# Mutations in an antibody Fv against hemoglobin-1

The target was hemoglobin-1 from *Phacoides pectinatus*: MSLSAAQKDNVKSSWAKASAAWGTAGPEFFMALFDAHDDVFAKFSGLFKGAAKGTVKNTPEMAAQAQSFKGLVSNWVDNLDNAGALEGQCKTFAANHKARGISAGQLEAAFKVLAGFMKSYGGDEGAWTAVAGALMGMIRPNM

The starting heavy (HC) and light (LC) chains, each numbered sequentially, were: VH: EVQLVESGGGLVQPGGSLRLSCAASGFTISDDFMTWVRQAPGKGLEWVSVIDVRGDTYYADSVKGRFTISRHNSKNTLFLQMNSLRAEDTAVYYCARNLRGERLDVWGQGTTVTVSS VL: DIQMTQSPSSLSASVGDRVTITCRASQSIITNLNWYQQKPGKAPKLLIFAANRLNTGAPSRFSGSGSGTDFTLTISSLQPEDFATYYCQQSFIVTRLTFGQGTKLEIK

Structure prediction before any mutation:
């Protein structure tokens, strides 16, 4: 992984801020993702029981989905210095999302939205984009 | 109301075949993972097979090559074709919805398969 | 495969008792753990998902905790209808499911 120490520090510190507020931030992130990418929202139709996009933000299903995503990102951020652990996590992540019918392009789109979203928590968009690129390098071969 | 109803169980000799059905209502089976789980008399739950959203199939090692999971989307029905049956396949077979692969949130009542000489 | 080990295999308890059941995964599954309740002759029923989230319709006396490899199901005050077998199940690998061996909870 070719991230600088400053990039890793920014990702860790900004994620700590977002994580502390994830009860509010998590649903906001997913709404930003769904607003930007209708094809991604369509993959959650089963979870939301066919509900319209405008009705899903404040649901128990959204809260559960947001918490699951927090667990994944926290695990990646905690392992930025452990390429072997990251590779194993990315293989499982890729296999699971392939099984859900989610494409590499849709995952990449989600990472791009996350990189922009993290600016509100002191994230450097370039640093988050670099982490996303490293993760996608491990994810894409397993899609 | 979401429901799953299994059928097709029965008594069969070793080496025989059965096809189990699982009729779904209240949701579309192609939107989620669908799963077969079995339970031998007095034993715990054992995963048998899953079909994912893309239609790809996965099997427990104990049944791989003998069992085939499939679904018929227009009938909203899941199937388990069981070939080369063995005594150790004797169990109650449950179908279950596996919501996003994350949890088995709806189960059928089960259908009993007895493999006996 | 991810092996799931429950403890104890069985226990006896009285109505009103606080009961804990544990589940250990052979590798970290983060919070991808479900708990099911099964009564004799009945299908299993989802009780807890994502380690600590109570399924709709499950009684509030049930709670789950844990992350990584070690997980606990707690019943705060045992009721007569809670005598059942409880199974944990990992949801970390969505294409190869594994269950714990079960914990049978009986009336003392």
């Amino acid at each position: 992984m070719s991230l600088s120490a400053a990039q890793k520090d920014n990702v860790k510190s900004s994620w700590a801020k977002a994580s502390a507020a994830w009860g509010t931030a998590g649903p906001e992130f997913f709404m930003a993702l769904f607003d930007a990418h209708d094809d991604v929202f369509a993959k959650f139709s089963g979870l939301f029981k066919g509900a319209a996009k405008g009705t899903v933000k404040n649901t128990p299903e959204m809260a559960a989905q947001a918490q699951s995503f927090k667990g994944l990102v926290s695990n990646w951020v905690d392992n930025l210095d452990n390429a072997g652990a990251l590779e194993g996590q990315c293989k499982t992540f890729a296999a699971n999302h392939k099984a859900r019918g989610i494409s590499a392009g849709q995952l990449e789109a989600a990472f791009k939205v996350l990189a922009g979203f993290m600016k509100s928590y002191g994230g450097d968009e370039g640093a988050w984009t670099a982490v996303a690129g490293a993760l996608m390098g491990m994810i894409r071969p397993n899609m | 109301e979401v429901q799953l109803v299994e059928s097709g169980g029965g008594l069969v000799q070793p080496g025989g075949s059965l096809r189990l059905s699982c009729a779904a209502s209240g949701f579309t089976i192609s939107d989620d993972f669908m799963t077969w789980v079995r339970q031998a008399p007095g034993k715990g739950l054992e995963w048998v097979s899953v079909i994912d959203v893309r239609g790809d199939t996965y099997y427990a090692d104990s049944v791989k090559g003998r069992f085939t999971i499939s679904r018929h989307n227009s009938k909203n029905t899941l199937f388990l074709q069981m070939n080369s049956l063995r005594a150790e396949d004797t169990a109650v077979y449950y179908c279950a919805r596996n919501l996003r692969g994350e949890r088995l949130d709806v189960w059928g009542q089960g259908t009993t398969v007895t493999v006996s000489s | 495969d991810i092996q799931m080990t429950q403890s104890p295999s069985s226990l006896s308890a009285s109505v009103g008792d606080r009961v804990t059941i544990t589940c250990r995964a052979s590798q970290s599954i983060i919070t991808n753990l479900n708990w099911y309740q099964q009564k004799p002759g009945k299908a299993p029923k989802l009780l807890i998902f994502a380690a600590n989230r109570l399924n709709t319709g499950a009684p509030s006396r049930f709670s789950g905790s844990g992350s990584g490899t070690d997980f606990t199901l707690t019943i705060s005050s045992l009721q007569p209808e809670d005598f059942a077998t409880y199974y944990c199940q990992q949801s970390f690998i969505v294409t190869r499911l594994t269950f714990g061996q079960g914990t049978k909870l009986e009336i003392k």

All structures and binding outcomes reported here were computed rather than measured.

## 1. HC Arg54 to glycine

The verdict on glycine in place of HC Arg54 was reduced predicted binding. This CDR-H2 arginine had hydrogen-bonded to the backbone of target Lys98 and lain against Lys98 and Gly101, whereas glycine only grazed target Ala99. Those contacts apparently outweighed any repulsion from the lysine, although glycine's flexibility may also have mattered. The starting design remained the parent.

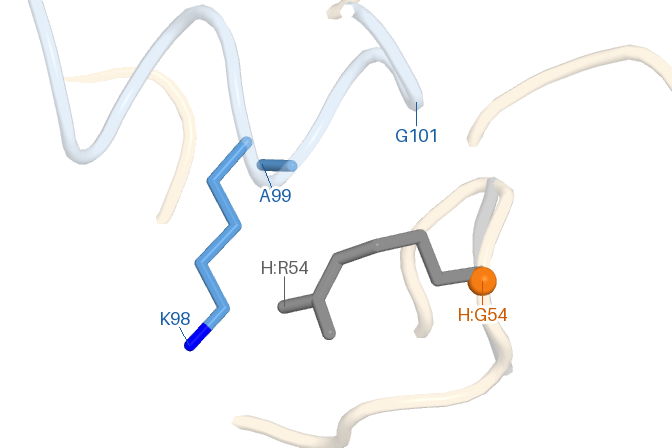
Glycine (orange) in place of HC Arg54 (gray), with target Lys98, Ala99 and Gly101 (blue). Only one of the repeated predictions is pictured each time, with dashes for its possible hydrogen bonds; a bond that most other predictions lack is treated as absent in the text.

## 2. LC Arg53 to valine

With valine in place of LC Arg53, the mutant was a superior binder in the predictions. In CDR-L2, arginine had contacted target Ala64 and Gln67, while valine kept only Ala64. A nonpolar side chain probably suited the alanine's methyl group better than a charged one. This mutant became the parent.

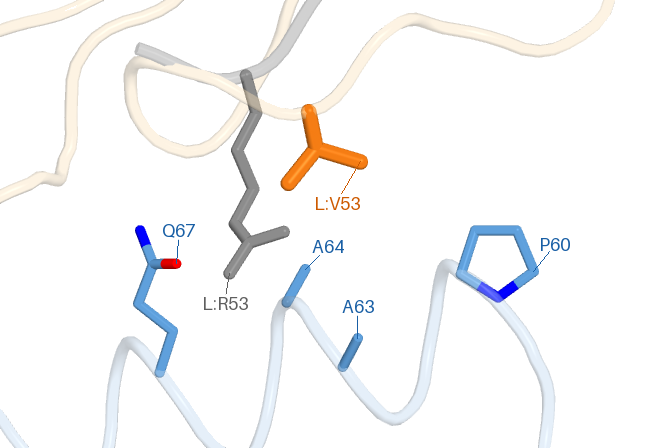
Valine in place of LC Arg53, with target Pro60, Ala63, Ala64 and Gln67.

## 3. HC Asp32 to isoleucine

In short, isoleucine in place of HC Asp32 left predicted binding about the same. The CDR-H1 aspartate had only brushed target Gly46, and isoleucine found no lasting contact, so little was lost or gained. The parent was retained.

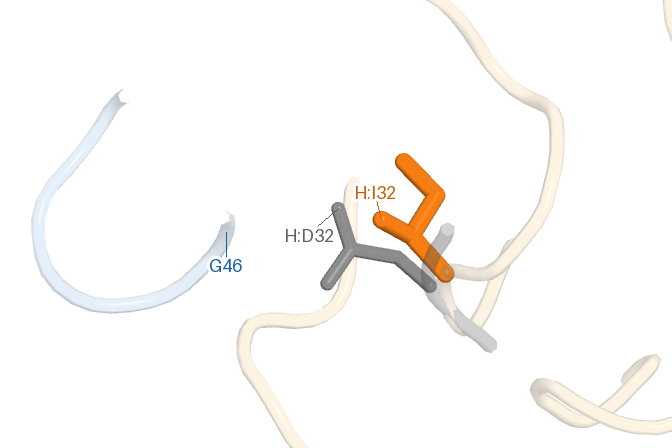
Isoleucine in place of HC Asp32, with target Gly46.

## 4. LC Ile93 to asparagine

For asparagine in place of LC Ile93, the computed binding verdict was neutral. Both CDR-L3 residues made only marginal contact with target Thr92 and Asn96, which may explain why polarity mattered little here. Isoleucine was kept.

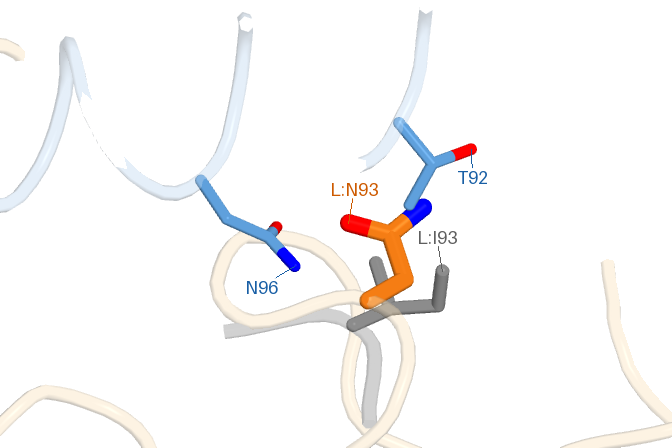
Asparagine in place of LC Ile93, with target Thr92 and Asn96.

## 5. HC Asp32 to threonine

All told, the mutant with threonine in place of HC Asp32 was predicted to bind much like the parent. Threonine, like aspartate, skimmed target Gly46. Elsewhere, HC Val53 lost its backbone hydrogen bond to target Ala99 and HC Arg97 neared target Lys49, without evident net cost. The mutation was dropped.

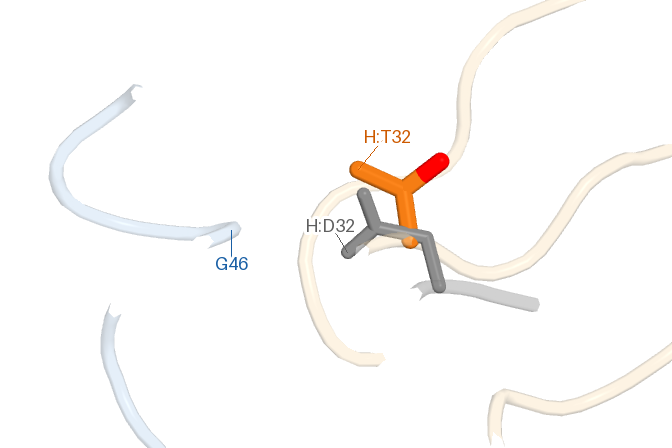
Threonine in place of HC Asp32, with target Gly46.

## 6. HC Arg100 to phenylalanine and LC Ile30 to leucine

Phenylalanine in place of HC Arg100, together with leucine in place of LC Ile30, pushed predicted binding upward. In CDR-H3, phenylalanine gave up arginine's hydrogen bond to the target Lys43 backbone but preserved contact with target Phe44, Leu47 and Arg100. It also removed a positive charge beside target Arg100. In CDR-L1, leucine still met target Gly71 and Leu72 but no longer Asn75.

Relief of charge repulsion in a partly hydrophobic site was a plausible cause, though neither mutation was tested alone. Both were carried forward.

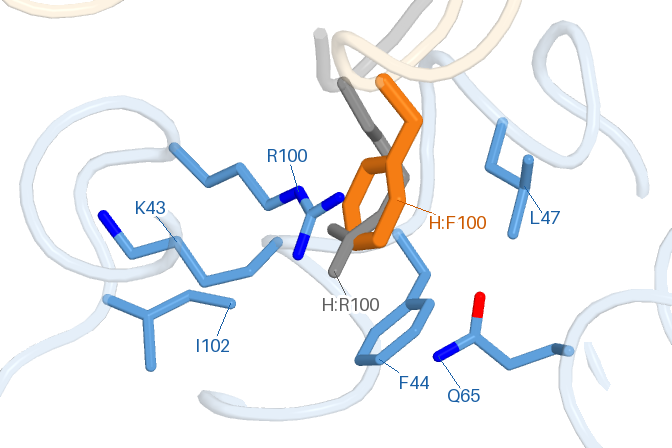
Phenylalanine in place of HC Arg100, with target residues including Lys43, Phe44, Leu47 and Arg100.

## 7. HC Phe33 to tryptophan and HC Arg97 to isoleucine

The verdict on tryptophan in place of HC Phe33 and isoleucine in place of HC Arg97 was reduced modelled binding. Tryptophan rested against target Ala99 and Arg100, as phenylalanine had. Isoleucine removed a like charge near target Lys49 but made no stable contact. The bulkier ring may have fitted poorly, but its effect was not isolated. HC Val53 lost its backbone bond to target Ala99, although mutant 5 had tolerated that loss. Neither mutation was kept.

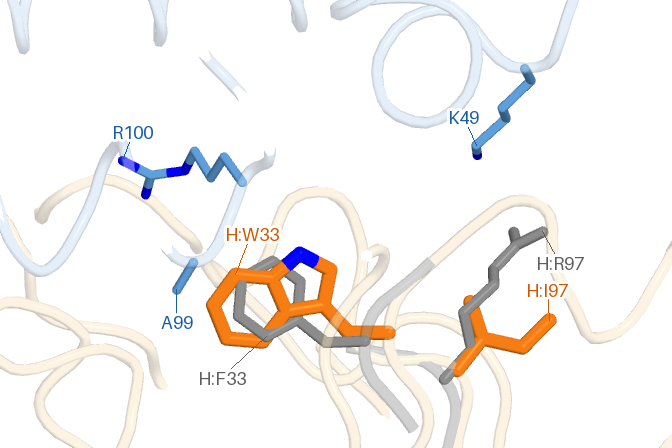
Tryptophan in place of HC Phe33 and isoleucine in place of HC Arg97, with target Lys49, Ala99 and Arg100.

## 8. HC Phe100 to tryptophan

With tryptophan in place of HC Phe100, the mutant was predicted to be a roughly equivalent binder. The indole maintained contact with target Phe44, Leu47 and Arg100, reached Ile102 and hydrogen-bonded to Gln65. Why these additions brought no benefit was unclear. Phenylalanine stayed.

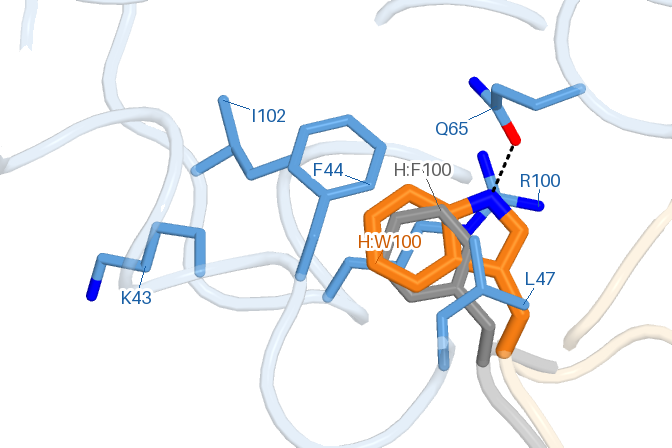
Tryptophan in place of HC Phe100, with target residues including Phe44, Leu47, Gln65, Arg100 and Ile102.

## 9. LC Val53 to phenylalanine

In brief, phenylalanine in place of LC Val53 gave better predicted binding. Valine had touched target Pro60 and Ala64 in the parent, whereas the ring spanned Ala63, Ala64 and Gln67. LC Thr31 gained a hydrogen bond to target Gln67, while LC Phe49 and Ala50 lost contact with target Pro60 and Ala64, respectively. Broader nonpolar coverage of this helix probably helped. This mutant became the parent.

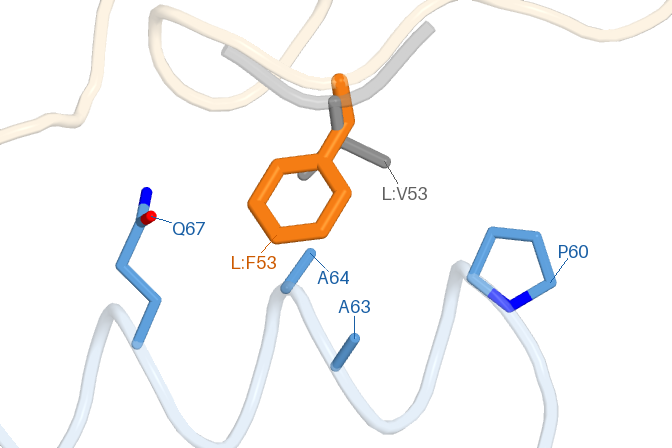
Phenylalanine in place of LC Val53, with target Pro60, Ala63, Ala64 and Gln67.

## 10. HC Asp32 to tyrosine and HC Phe100 to asparagine

For tyrosine in place of HC Asp32 with asparagine in place of HC Phe100, the predicted effect on binding was neutral. Tyrosine met target Gly46 more fully than aspartate had. Asparagine retained target Leu47 and Arg100 but lost Phe44 and Gln65. Either the mutations offset each other, or lacking a positive charge mattered more at HC position 100 than having a ring. The parent was retained.

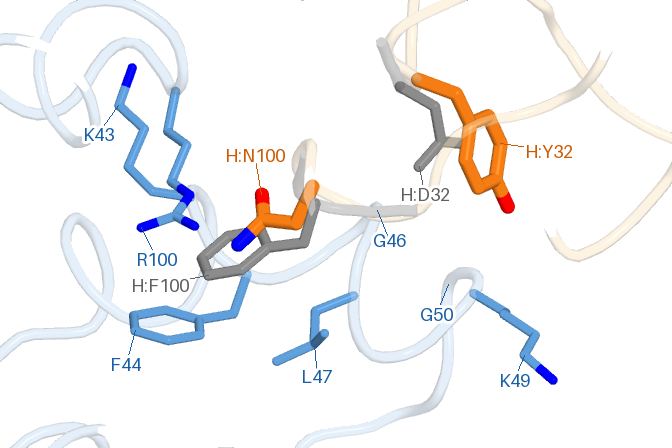
Tyrosine in place of HC Asp32 and asparagine in place of HC Phe100, with target residues including Phe44, Gly46, Leu47 and Arg100.

## 11. HC Arg97 to valine

Overall, the mutant with valine in place of HC Arg97 bound about as strongly as the parent in the model. Valine removed the positive charge near target Lys49 and made no persistent target contact, suggesting that this repulsion had cost little. Arginine was kept.

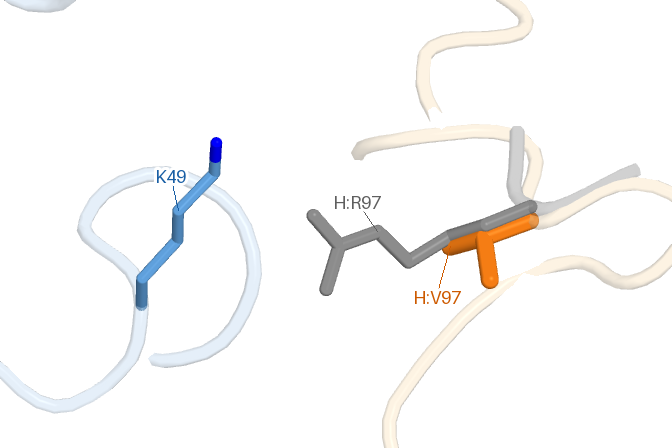
Valine in place of HC Arg97, with target Lys49.

## 12. HC Glu102 to phenylalanine

Phenylalanine in place of HC Glu102 left predicted binding essentially where it was. The CDR-H3 glutamate had formed a salt bridge with target Arg100 and a hydrogen bond with Gln65. The ring instead leaned against target Leu47 and Arg100, perhaps trading polar bonds for packing of similar value. The mutation was not adopted.

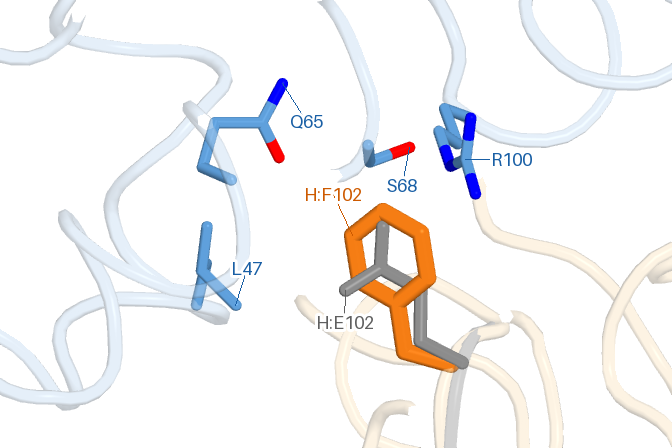
Phenylalanine in place of HC Glu102, with target Leu47, Gln65, Ser68 and Arg100.

## 13. HC Asp52 to isoleucine and LC Ala50 to tryptophan

The verdict on isoleucine in place of HC Asp52 and tryptophan in place of LC Ala50 was greatly reduced predicted binding. Isoleucine contacted target Ala99, as aspartate had. Tryptophan lay against target Ala64, Gln65 and Ser68, but alanine's backbone hydrogen bond to target Gln67 disappeared. HC Arg54 and Phe100 also lost contact with target Gly101 and Gln65, respectively. The large indole may have shifted the interface, although losing the aspartate could also have been responsible. Both mutations were discarded.

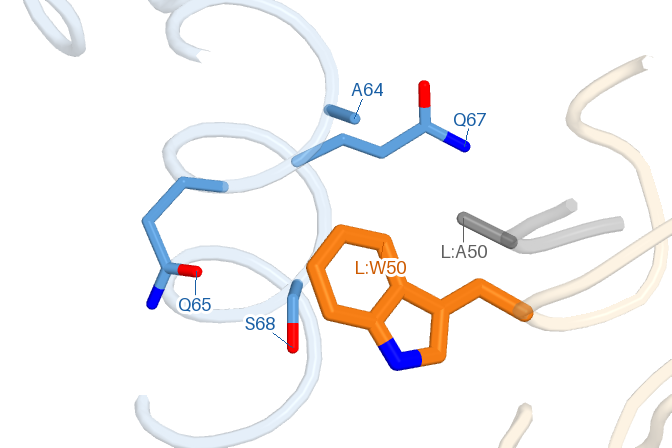
Tryptophan in place of LC Ala50, with target Ala64, Gln65, Gln67 and Ser68.

## 14. LC Phe53 to serine

With serine in place of LC Phe53, the mutant was predicted to be an inferior binder. The ring had covered target Ala63, Ala64 and Gln67, whereas serine scarcely reached Ala64. HC Phe100 and Glu102 also lost their interactions with target Gln65. Serine was probably too small and polar for this patch, and the parent was retained.

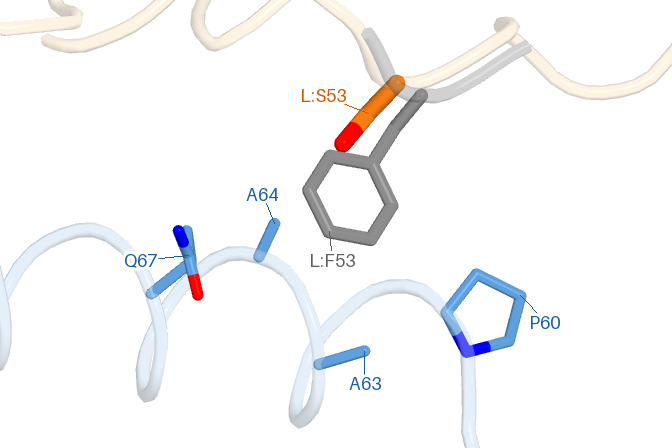
Serine in place of LC Phe53, with target Pro60, Ala63, Ala64 and Gln67.

## Final design and target preferences

The best design was mutant 9: VH: EVQLVESGGGLVQPGGSLRLSCAASGFTISDDFMTWVRQAPGKGLEWVSVIDVRGDTYYADSVKGRFTISRHNSKNTLFLQMNSLRAEDTAVYYCARNLFGERLDVWGQGTTVTVSS VL: DIQMTQSPSSLSASVGDRVTITCRASQSILTNLNWYQQKPGKAPKLLIFAANFLNTGAPSRFSGSGSGTDFTLTISSLQPEDFATYYCQQSFIVTRLTFGQGTKLEIK

It differed from the start at HC Phe100, LC Leu30 and LC Phe53. Its predicted binding was far better, and its interface was modelled with confidence.

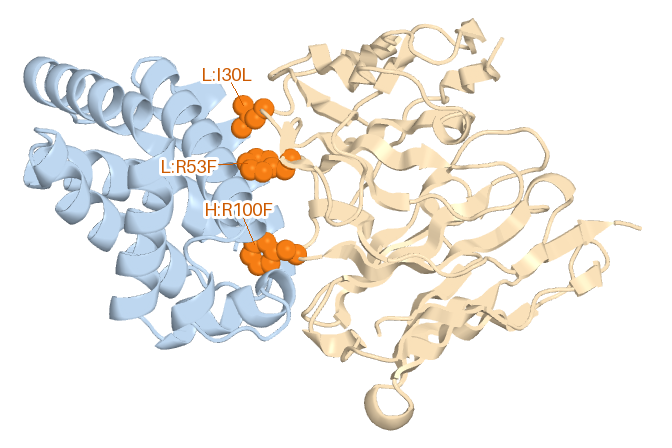
The final complex, with the target pale blue, the binder pale orange and side chains that differ from the start as orange spheres.

The predictions most clearly favored a hydrophobic residue at LC position 53, with phenylalanine the best tried against target Ala63, Ala64 and Gln67. They also favored an uncharged residue at HC position 100, beside target Leu47 and Arg100, in combination with LC Leu30. Arginine was preferred over glycine at HC position 54, where it bonded to the target Lys98 backbone. Backbone hydrogen bonds from HC Val53 to target Ala99, and from LC Phe92 and Val94 to target Asn96, also supported the modelled interface, though these positions were not varied.

HC positions 32, 97 and 102 and LC position 93 tolerated the single mutations tried, without gain. The predictions argued against very small residues at HC position 54 or LC position 53 and, less certainly because the mutations were paired, against tryptophan at HC position 33 or LC position 50 and isoleucine at HC position 52.